User: The target is the immunity protein Imm1 from Bacteroidota: MNNIRVTFLDKIDNEMTGSKEALDLFINLDKDDLIYSNTGYFQSGISDESSIILHFSILNKESISFRYDENIPNTREGKSWYTSNGKQNLKMIDAGDENYVPENSFLPLHLSLALITAFFNDPREKPDMVSWSDVNDFDD

The starting binder is this minibinder: MSEIERALAALVRWLEENKSEAFLKTAPLAPYFRAFLREHFGGDEEKVREYHIPEYIRRVREEALR

Here is the predicted structure of the unmutated complex.
């Protein structure tokens, strides 16, 4: 059983959620929902020794950037990856509020839903239906 | 000291204690900042929405990476 909490836009703050409810948030997304916030995350509560977070940044329903973050509590250690759509463009773009993400990190809705489903099934593994790029590949 | 400055200090401290350097450099910090503001304003989302988030995020990121 995976205890996952969601923070979604300006609408949900760190609440327990299940996979179906999480997918519905994205399926039912309207552009007016994005006026004040377009970011959020799913946080796993599986281990006290590492924090695993799947962040999302939404341009629109069919363009959603994700990143997978591992943090080790009480340290500055951890690893982070952006999703990748396979294009070799390393350009960063402003996904809102000066939150810069790789231009090639955006997924269409159907892949976003698959990724979220996989995260709920096993948050300890980066889902393998998409490619991932280490955040350090985008150093300025 | 204003409530916004106290919220910023609290968020910087929390980030320093719990997040990796990679996270601090590049992660979207706005959700965390809004959560800290929301706590200080007793859940009043309209007050939270009045803040220009990027300026405060730049400050938080710079402070946490020191």
């Amino acid at each position: 059983m995976n205890n996952i909490r969601v923070t979604f836009l300006d609408k949900i703050d760190n609440e327990m959620t299940g996979s179906k409810e999480a997918l519905d948030l994205f399926i039912n997304l309207d552009k007016d929902d994005l006026i004040y916030s377009n970011t959020g995350y799913f946080q796993s509560g599986i281990s006290d020794e590492s924090s695993i977070i799947l962040h999302f940044s939404i341009l629109n329903k069919e363009s959603i950037s994700f990143r997978y973050d591992e943090n080790i509590p009480n340290t500055r250690e951890g690893k982070s990856w952006y999703t990748s759509n396979g294009k070799q463009n390393l350009k960063m773009i402003d996904a809102g509020d000066e939150n810069y993400v790789p231009e090639n990190s955006f997924l269409p809705l159907h892949l976003s839903l698959a990724l979220i489903t996989a995260f709920f099934n096993d948050p300890r593994e980066k889902p393998d239906m998409v490619s991932w790029s280490d955040v350090n590949d985008f150093d300025d | 000291m204003s409530e916004i400055e106290r919220a910023l200090a609290a968020l910087v401290r929390w980030l320093e204690e719990n997040k990796s350097e990679a996270f601090l450099k590049t992660a979207p910090l706005a959700p965390y900042f809004r959560a800290f503001l929301r706590e200080h304003f007793g859940g009043d989302e309209e007050k939270v929405r009045e803040y220009h988030i990027p300026e405060y995020i730049r400050r938080v990121r710079e402070e946490a990476l020191r």

Model: All the structures and outcomes discussed here are computational predictions, not measurements.

User: The first candidate is Phe23Asn, in the binder's second helix, where Phe23 rests against the target's His55 and Asp69. Does predicted binding go up, down or stay flat?

Model: Down. Asn23 hydrogen-bonds to the target's Arg67, Asn71 and Ser80, but the ring's packing disappears, as does a bond from binder Ser20 to Asn71. The new polar contacts apparently cannot replace an aromatic ring lying across these strands. The starting design remains the current lead.

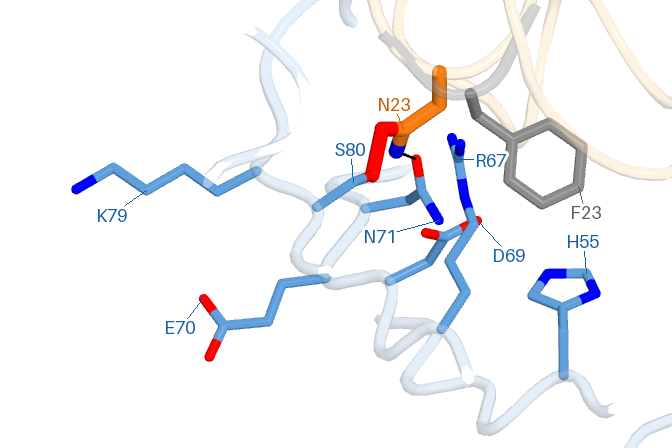
Phe23Asn near target His55, Arg67, Asp69, Asn71 and Ser80, with the old side chain gray, the new one orange and target residues blue. Here and below, any dashes link polar atoms that lie close in one sampled model; the text counts only contacts that most of the models share.

User: Next come Glu17Met and Glu21Met. These glutamates make backbone-to-backbone hydrogen bonds with the target's Asn74 and Arg76, respectively. Is predicted binding worse than the current lead's?

Model: Yes, it is worse. Met21 keeps its bond and packs against Arg76, but Met17 only grazes the target's Asn74 and Thr75. Removing acids near an arginine may cost attraction, though neither mutation is tested alone.

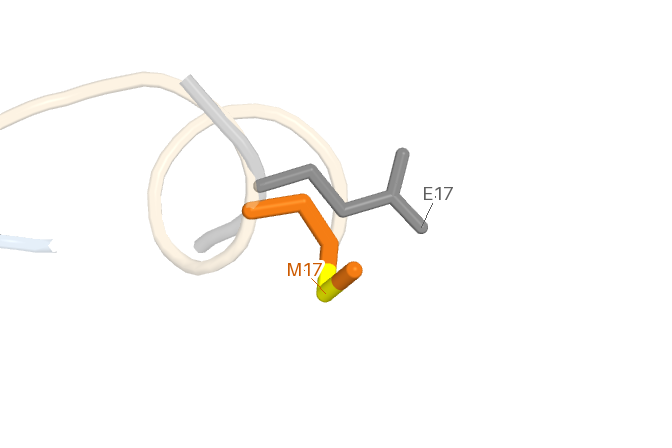
Glu17Met, with no target residue close enough to draw.

User: Ala27, in a binder loop, lightly touches the target's Arg67 and Asn99. What happens with Ala27Arg?

Model: Binding probably deteriorates sharply, and no reliable complex emerges. Arginine is likely too large for this spot, and it would bring positive charge beside Arg67.

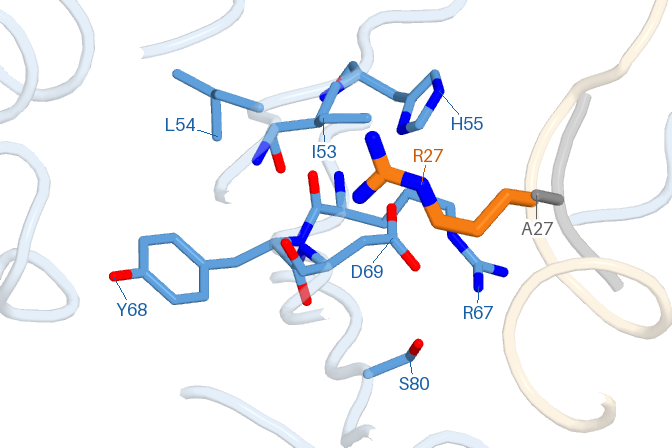
Ala27Arg laid onto the earlier design's pose, near target His55, Arg67 and Asp69.

User: Suppose Ala27Tyr comes with Leu24Glu, replacing a leucine that leans on the target's Arg76. Up, down or flat?

Model: Far down, in the prediction, with no trustworthy placement of the binder. Tyrosine is uncharged, so crowding could explain both results at position 27, although losing the leucine may also matter.

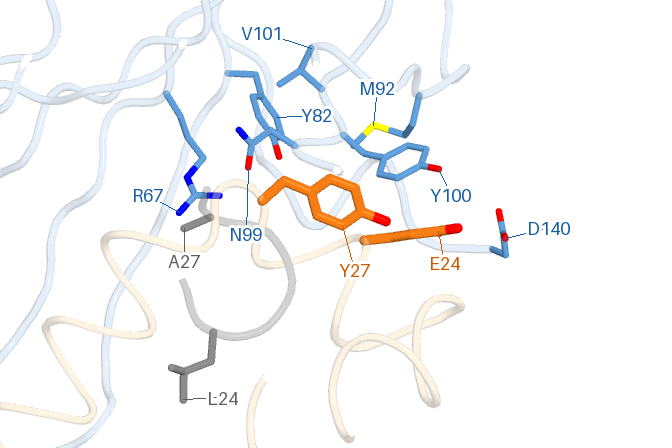
Ala27Tyr and Leu24Glu, with target Arg67, Tyr82, Asn99 and Tyr100.

User: In the binder's third helix, Arg38 packs against the target's Asp13 and forms a salt bridge with it. Is Arg38Tyr predicted to bind worse?

Model: Yes, it is worse. Tyr38 hardly reaches Asp13 and has no positive charge to pair with it. Contacts gained elsewhere, including binder Pro28 against target Asn99, do not seem to compensate.

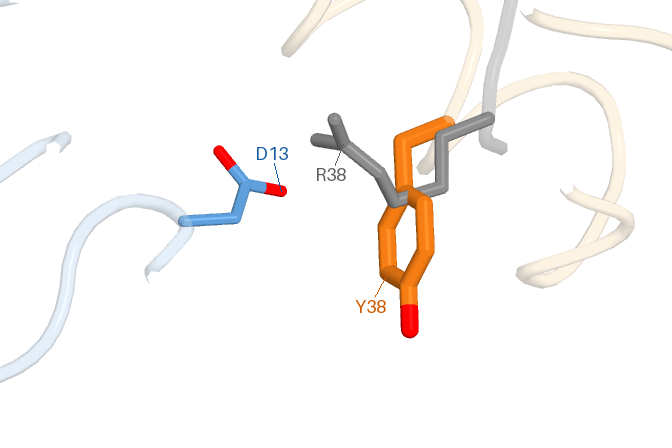
Arg38Tyr beside target Asp13.

User: Glu16 in the first helix just brushes the target's Arg76, while Phe41 in the third has no consistent target contact. What happens with Glu16Arg and Phe41Leu?

Model: Binding probably improves, and this candidate becomes the current lead. Arg16 still only brushes Arg76, and Leu41 stays off the interface. Elsewhere, binder Pro28, Ala30 and Arg34 gain packing against target Asn99, Asp97 and Asp10, respectively, while binder Pro54 and Ala64 lose contacts. The binder may sit slightly differently, but the mutated residues' own contacts do not explain the gain.

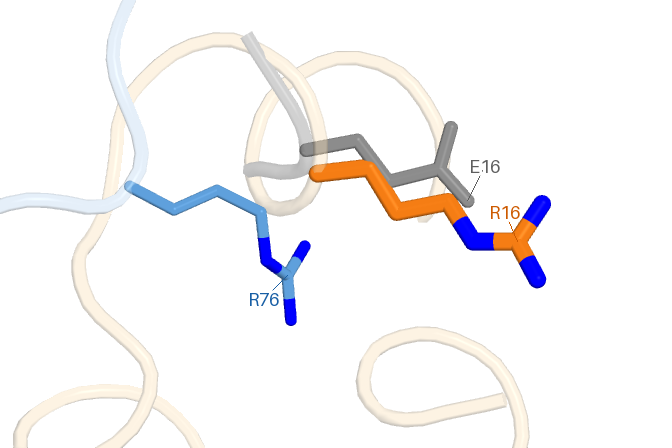
Glu16Arg beside target Arg76.

User: Now take Glu17Gln, Leu24His and Arg58Gln. In the current lead, Glu17 skims the target's Asn74 and Thr75, Leu24 skims its Arg76, and Arg58 forms a salt bridge with its Glu98. Which way does predicted binding move?

Model: Steeply down, with no dependable binding arrangement. Giving up the Glu98 salt bridge is a plausible cause, but it cannot be separated from the other mutations.

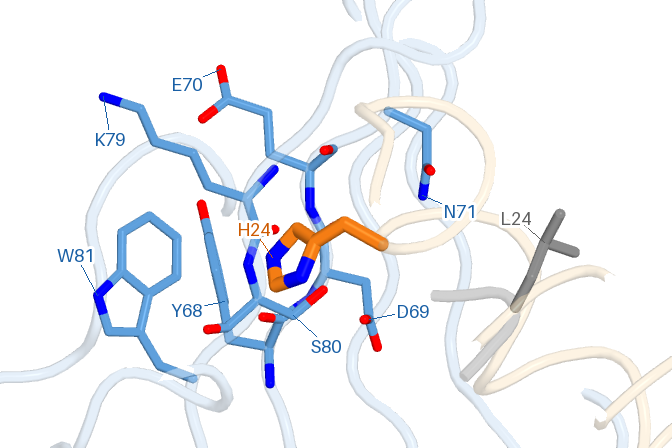
Leu24His laid onto the earlier design's pose, near target Asp69, Asn71 and Ser80.

User: The binder's loop residue Thr26 hydrogen-bonds to the target's Arg67 through both backbone and side chain. Is Thr26Ser predicted to be worse?

Model: No, it is better, and it becomes the current lead. Ser26 keeps the side-chain bond, and a backbone bond to Arg67 now comes from binder Ala22 instead. Some contacts elsewhere fade, including binder Arg34 against target Asp10. Dropping the methyl group while retaining the hydroxyl may let the loop settle more comfortably around Arg67.

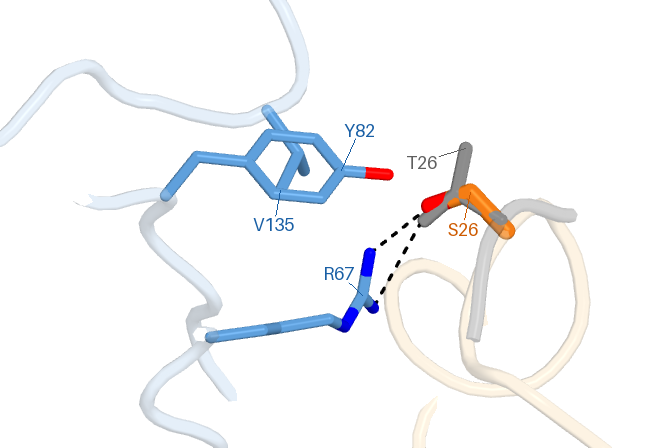
Thr26Ser with target Arg67, Tyr82 and Val135.

User: Neither Leu11 in the first helix nor Glu39 in the third keeps in contact with the target. What do Leu11Phe and Glu39Gln do?

Model: Binding probably deteriorates. Both new residues stay off the interface, and binder Arg58 even gains packing against target Glu98, so the contacts offer no explanation. The larger phenylalanine might disturb the binder's own packing.

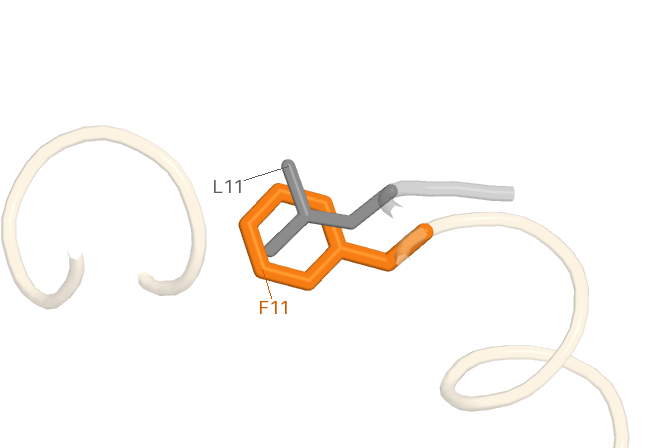
Leu11Phe, with no target residue near enough to show.

User: Consider Phe23Leu, Glu45Leu and Arg58Met. Phe23 covers the target's His55 and Asp69, Glu45 sits near the like charge of its Asp10, and Arg58 pairs with its Glu98. Up, down or flat?

Model: Far down, by prediction, and the binder finds no convincing position. Any relief from repulsion at Asp10 is presumably outweighed by losing the aromatic ring, the salt bridge or both.

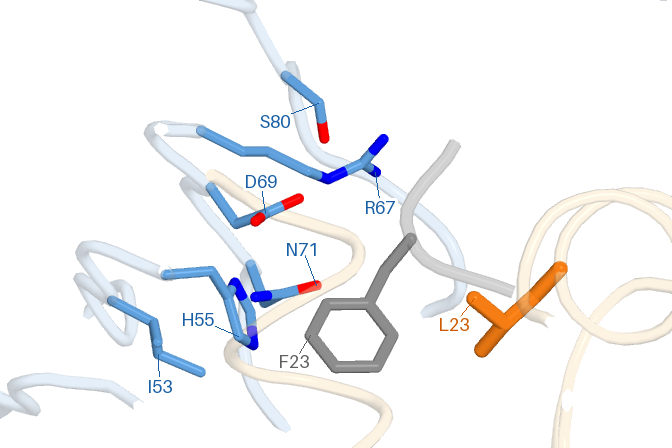
Phe23Leu laid onto the earlier design's pose, near target Ile53, His55 and Asp69.

User: Another candidate combines Arg16Trp, Phe23Gln and Leu24Asp. Arg16 lies near the target's similarly charged Arg76, Leu24 grazes that residue, and Phe23 packs as before. Is predicted binding worse?

Model: Yes, much worse, with no reliable complex. Blame cannot be assigned to one mutation, but asparagine, leucine and glutamine at position 23 all appear in poorer candidates, consistent with a need for the ring.

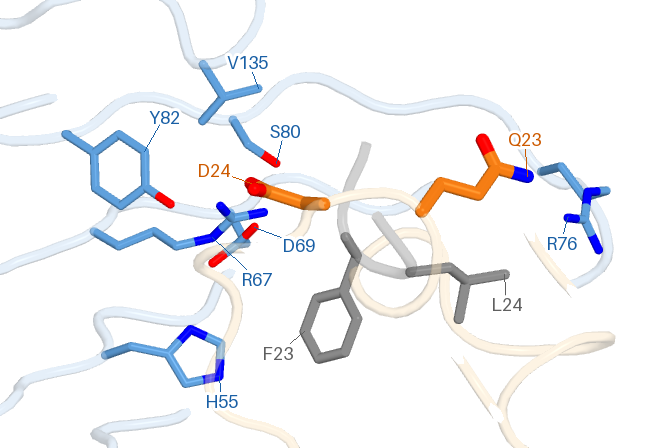
Phe23Gln and Leu24Asp laid onto the earlier design's pose, with target His55, Asp69 and Arg76.

User: What happens with Asn18Thr, Ser20Glu and Pro54Lys? Asn18 lightly touches the target's Asn71, Ser20 hydrogen-bonds to it while nestling against target Glu77 and Gly78, and Pro54 rests on target Asp97.

Model: Binding probably deteriorates greatly, and the binder's placement becomes uncertain. Glutamate at position 20 could disrupt a snug hydrogen-bonding site and repel Glu77, though the other mutations may contribute.

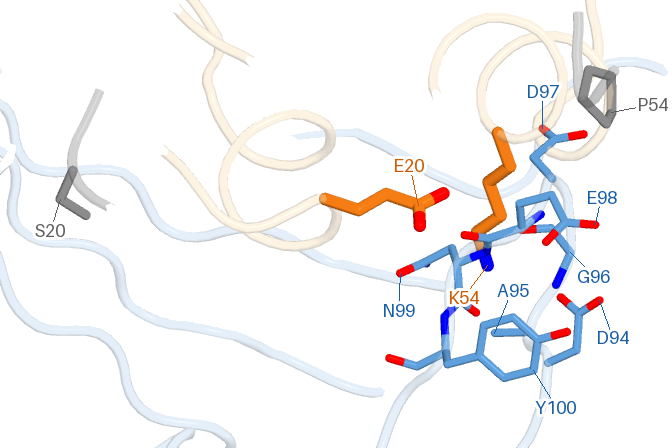
Ser20Glu and Pro54Lys laid onto the earlier design's pose, with target Asp97, Glu98 and Asn99.

User: Arg34, in the third helix, hydrogen-bonds to the backbone of target Tyr36 and forms a salt bridge with target Asp97. Is Arg34Glu up, down or flat?

Model: Far down, according to the prediction. Glu34 hydrogen-bonds to the target's Tyr41 but sits near its negative Asp13, and both original interactions vanish. Binder Pro28, Ala30 and Tyr32 lose packing too. This single mutation suggests that the arginine anchors the helix against an acidic surface.

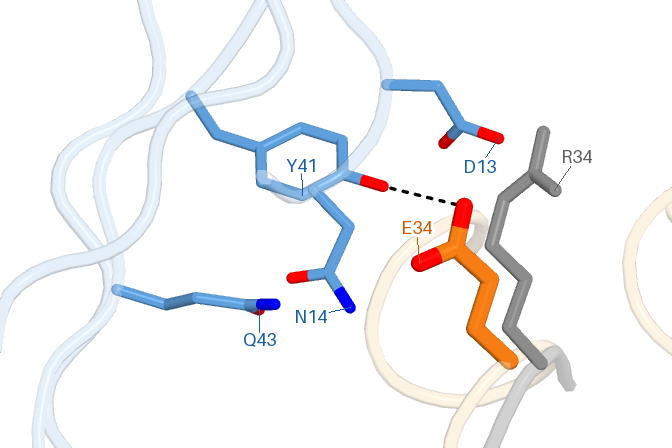
Arg34Glu with the old binder laid onto the new pose, near target Asp13 and Tyr41.

User: Next are Arg16Phe and Lys19Ile. Arg16 is near the target's Arg76, and the loop residue Lys19 loosely touches its Ser51, Ile53, Asn71, Thr75 and Arg76. Is this predicted to be worse?

Model: Yes, far worse, without a credible bound arrangement. Such light contacts explain little, though hydrophobic side chains may suit this mostly polar edge poorly.

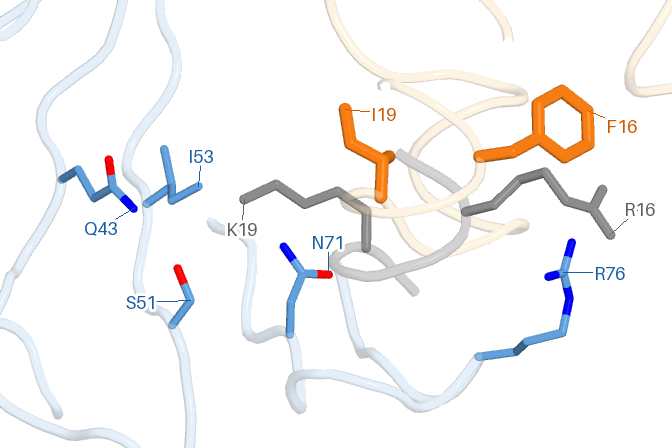
Lys19Ile and Arg16Phe, with target Ser51, Ile53, Asn71 and Arg76.

User: Ala35, in the third helix, only grazes the target's Asp13. What does Ala35Gly do?

Model: Binding probably stays level. Gly35 grazes Asp13 too. Elsewhere, gains such as a backbone bond from binder Ala64 to target Arg76 seem to balance losses such as the salt bridge from binder Arg34 to target Asp97. The current lead keeps its alanine.

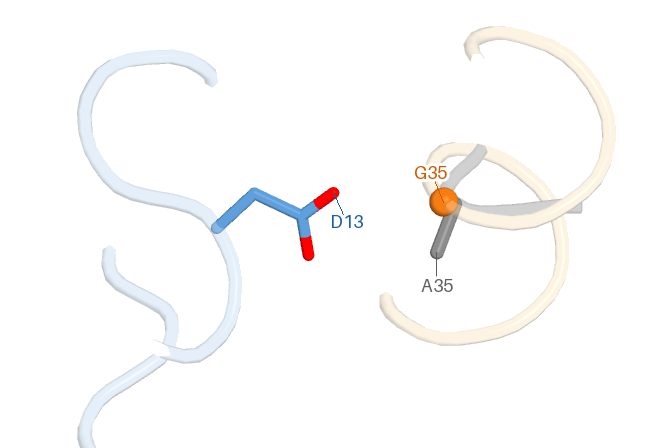
Ala35Gly beside target Asp13.

User: Suppose Ala35Gly comes with Glu45Gln and Val60Ile. Glu45, in the fourth helix, is near the target's negative Asp10, and Val60, in the fifth, makes no lasting target contact. Up, down or flat?

Model: Up, in the prediction, making this the current lead. Gln45 lightly touches Asp10 without the charge clash, Gly35 still grazes target Asp13, and Ile60 stays off the interface. Since Ala35Gly alone changes little, relieving the repulsion is an attractive explanation, but Val60Ile or the combination could be responsible.

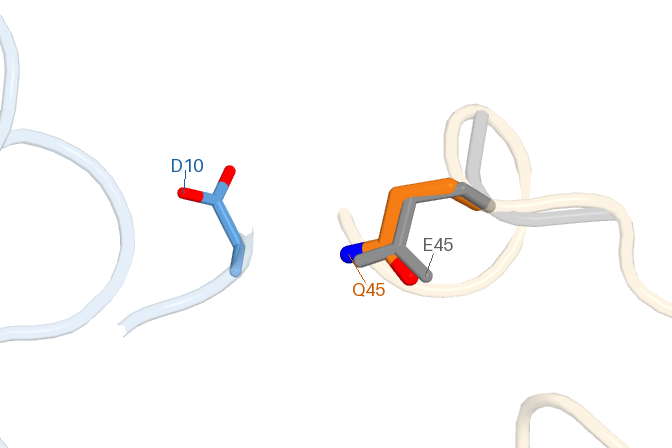
Glu45Gln beside target Asp10.

User: In the third helix, Pro31 packs against the target's Thr39 and Tyr41. Tyr32 contacts that same Tyr41 and packs against and hydrogen-bonds to target His55. Are Pro31Leu and Tyr32Arg together predicted to be worse?

Model: Yes, much worse, and no dependable complex forms. The compact proline and flat tyrosine probably fit these strands in a way that the more flexible replacements cannot.

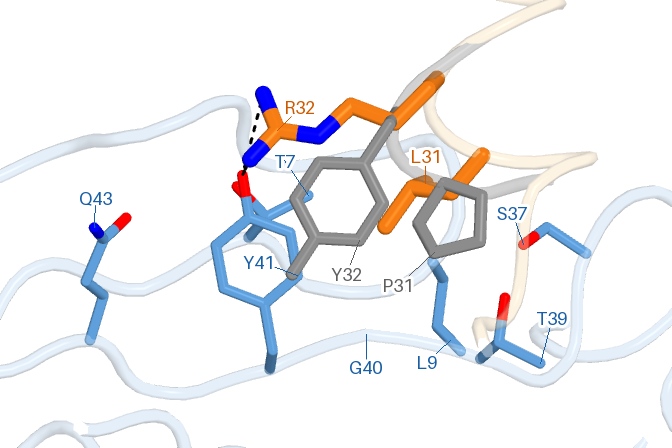
Pro31Leu and Tyr32Arg, with target Thr39, Gly40 and Tyr41.

User: What happens with Glu17Tyr and Ala27Leu? Glu17 now just brushes the target's Asn74, and Ala27 packs against its Arg67.

Model: Binding probably deteriorates sharply. Tyr17 packs against Asn74, but Leu27 only skims the target's His55, Arg67, Asp69 and Asn99, and binder Ser20 loses its hydrogen bonds to target Asn71. Either mutation could displace the binder, though crowding at position 27 would also fit the arginine and tyrosine results.

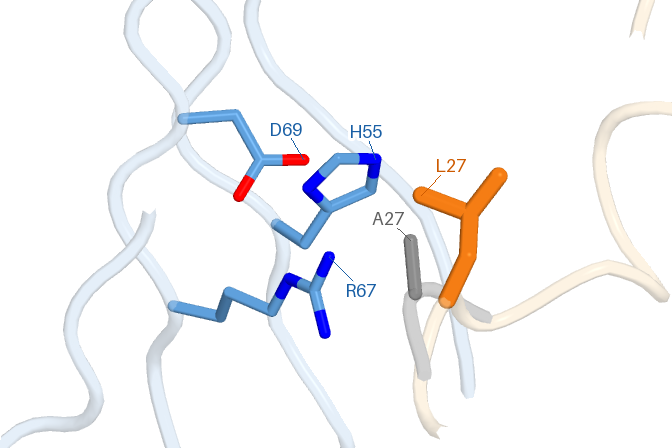
Ala27Leu near target His55, Arg67 and Asp69.

User: Which design is best overall?

Model: It carries Glu16Arg, Thr26Ser, Ala35Gly, Phe41Leu, Glu45Gln and Val60Ile, and is predicted to bind far better than the start, with a confidently modelled interface. Its sequence is: MSEIERALAALVRWLRENKSEAFLKSAPLAPYFRGFLREHLGGDQEKVREYHIPEYIRRIREEALR

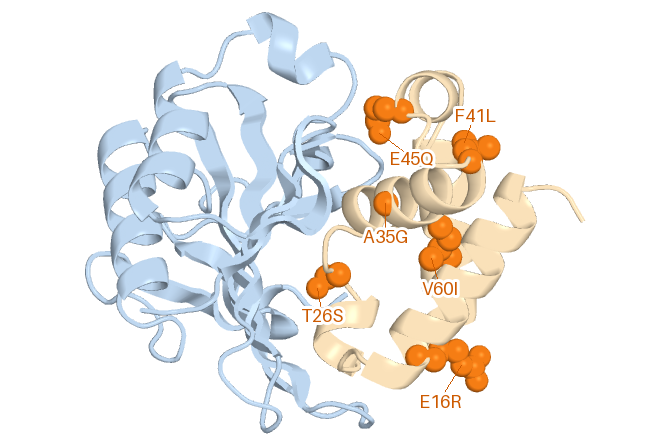
The final complex, with the target pale blue, the binder pale orange and side chains that differ from the start as orange spheres.

User: What does this target want from a binder?

Model: The predictions favor rings against its strands: binder Phe23 over target His55 and Asp69, and binder Pro31 and Tyr32 over target Thr39, Tyr41 and His55. They also favor small residues in the binder's loops, with Ser20 bonding to target Asn71, and Ser26 and Ala27 fitting around target Arg67.

Along the target's acidic side, they favor positive charge, most clearly binder Arg34 against Asp97. Binder Arg49 and Arg58 pair with target Asp10 and Glu98, and Arg38 seems worth keeping, although its salt bridge to target Asp13 is not evident in the final model. Neutral glutamine at binder position 45 appears preferable to glutamate.

The predictions argue against bulk at position 27, an acid at 34, and trading ring packing or salt bridges for looser contacts. The evidence is firmest at positions 23, 26, 27, 34 and 38, where single mutations isolate the effect.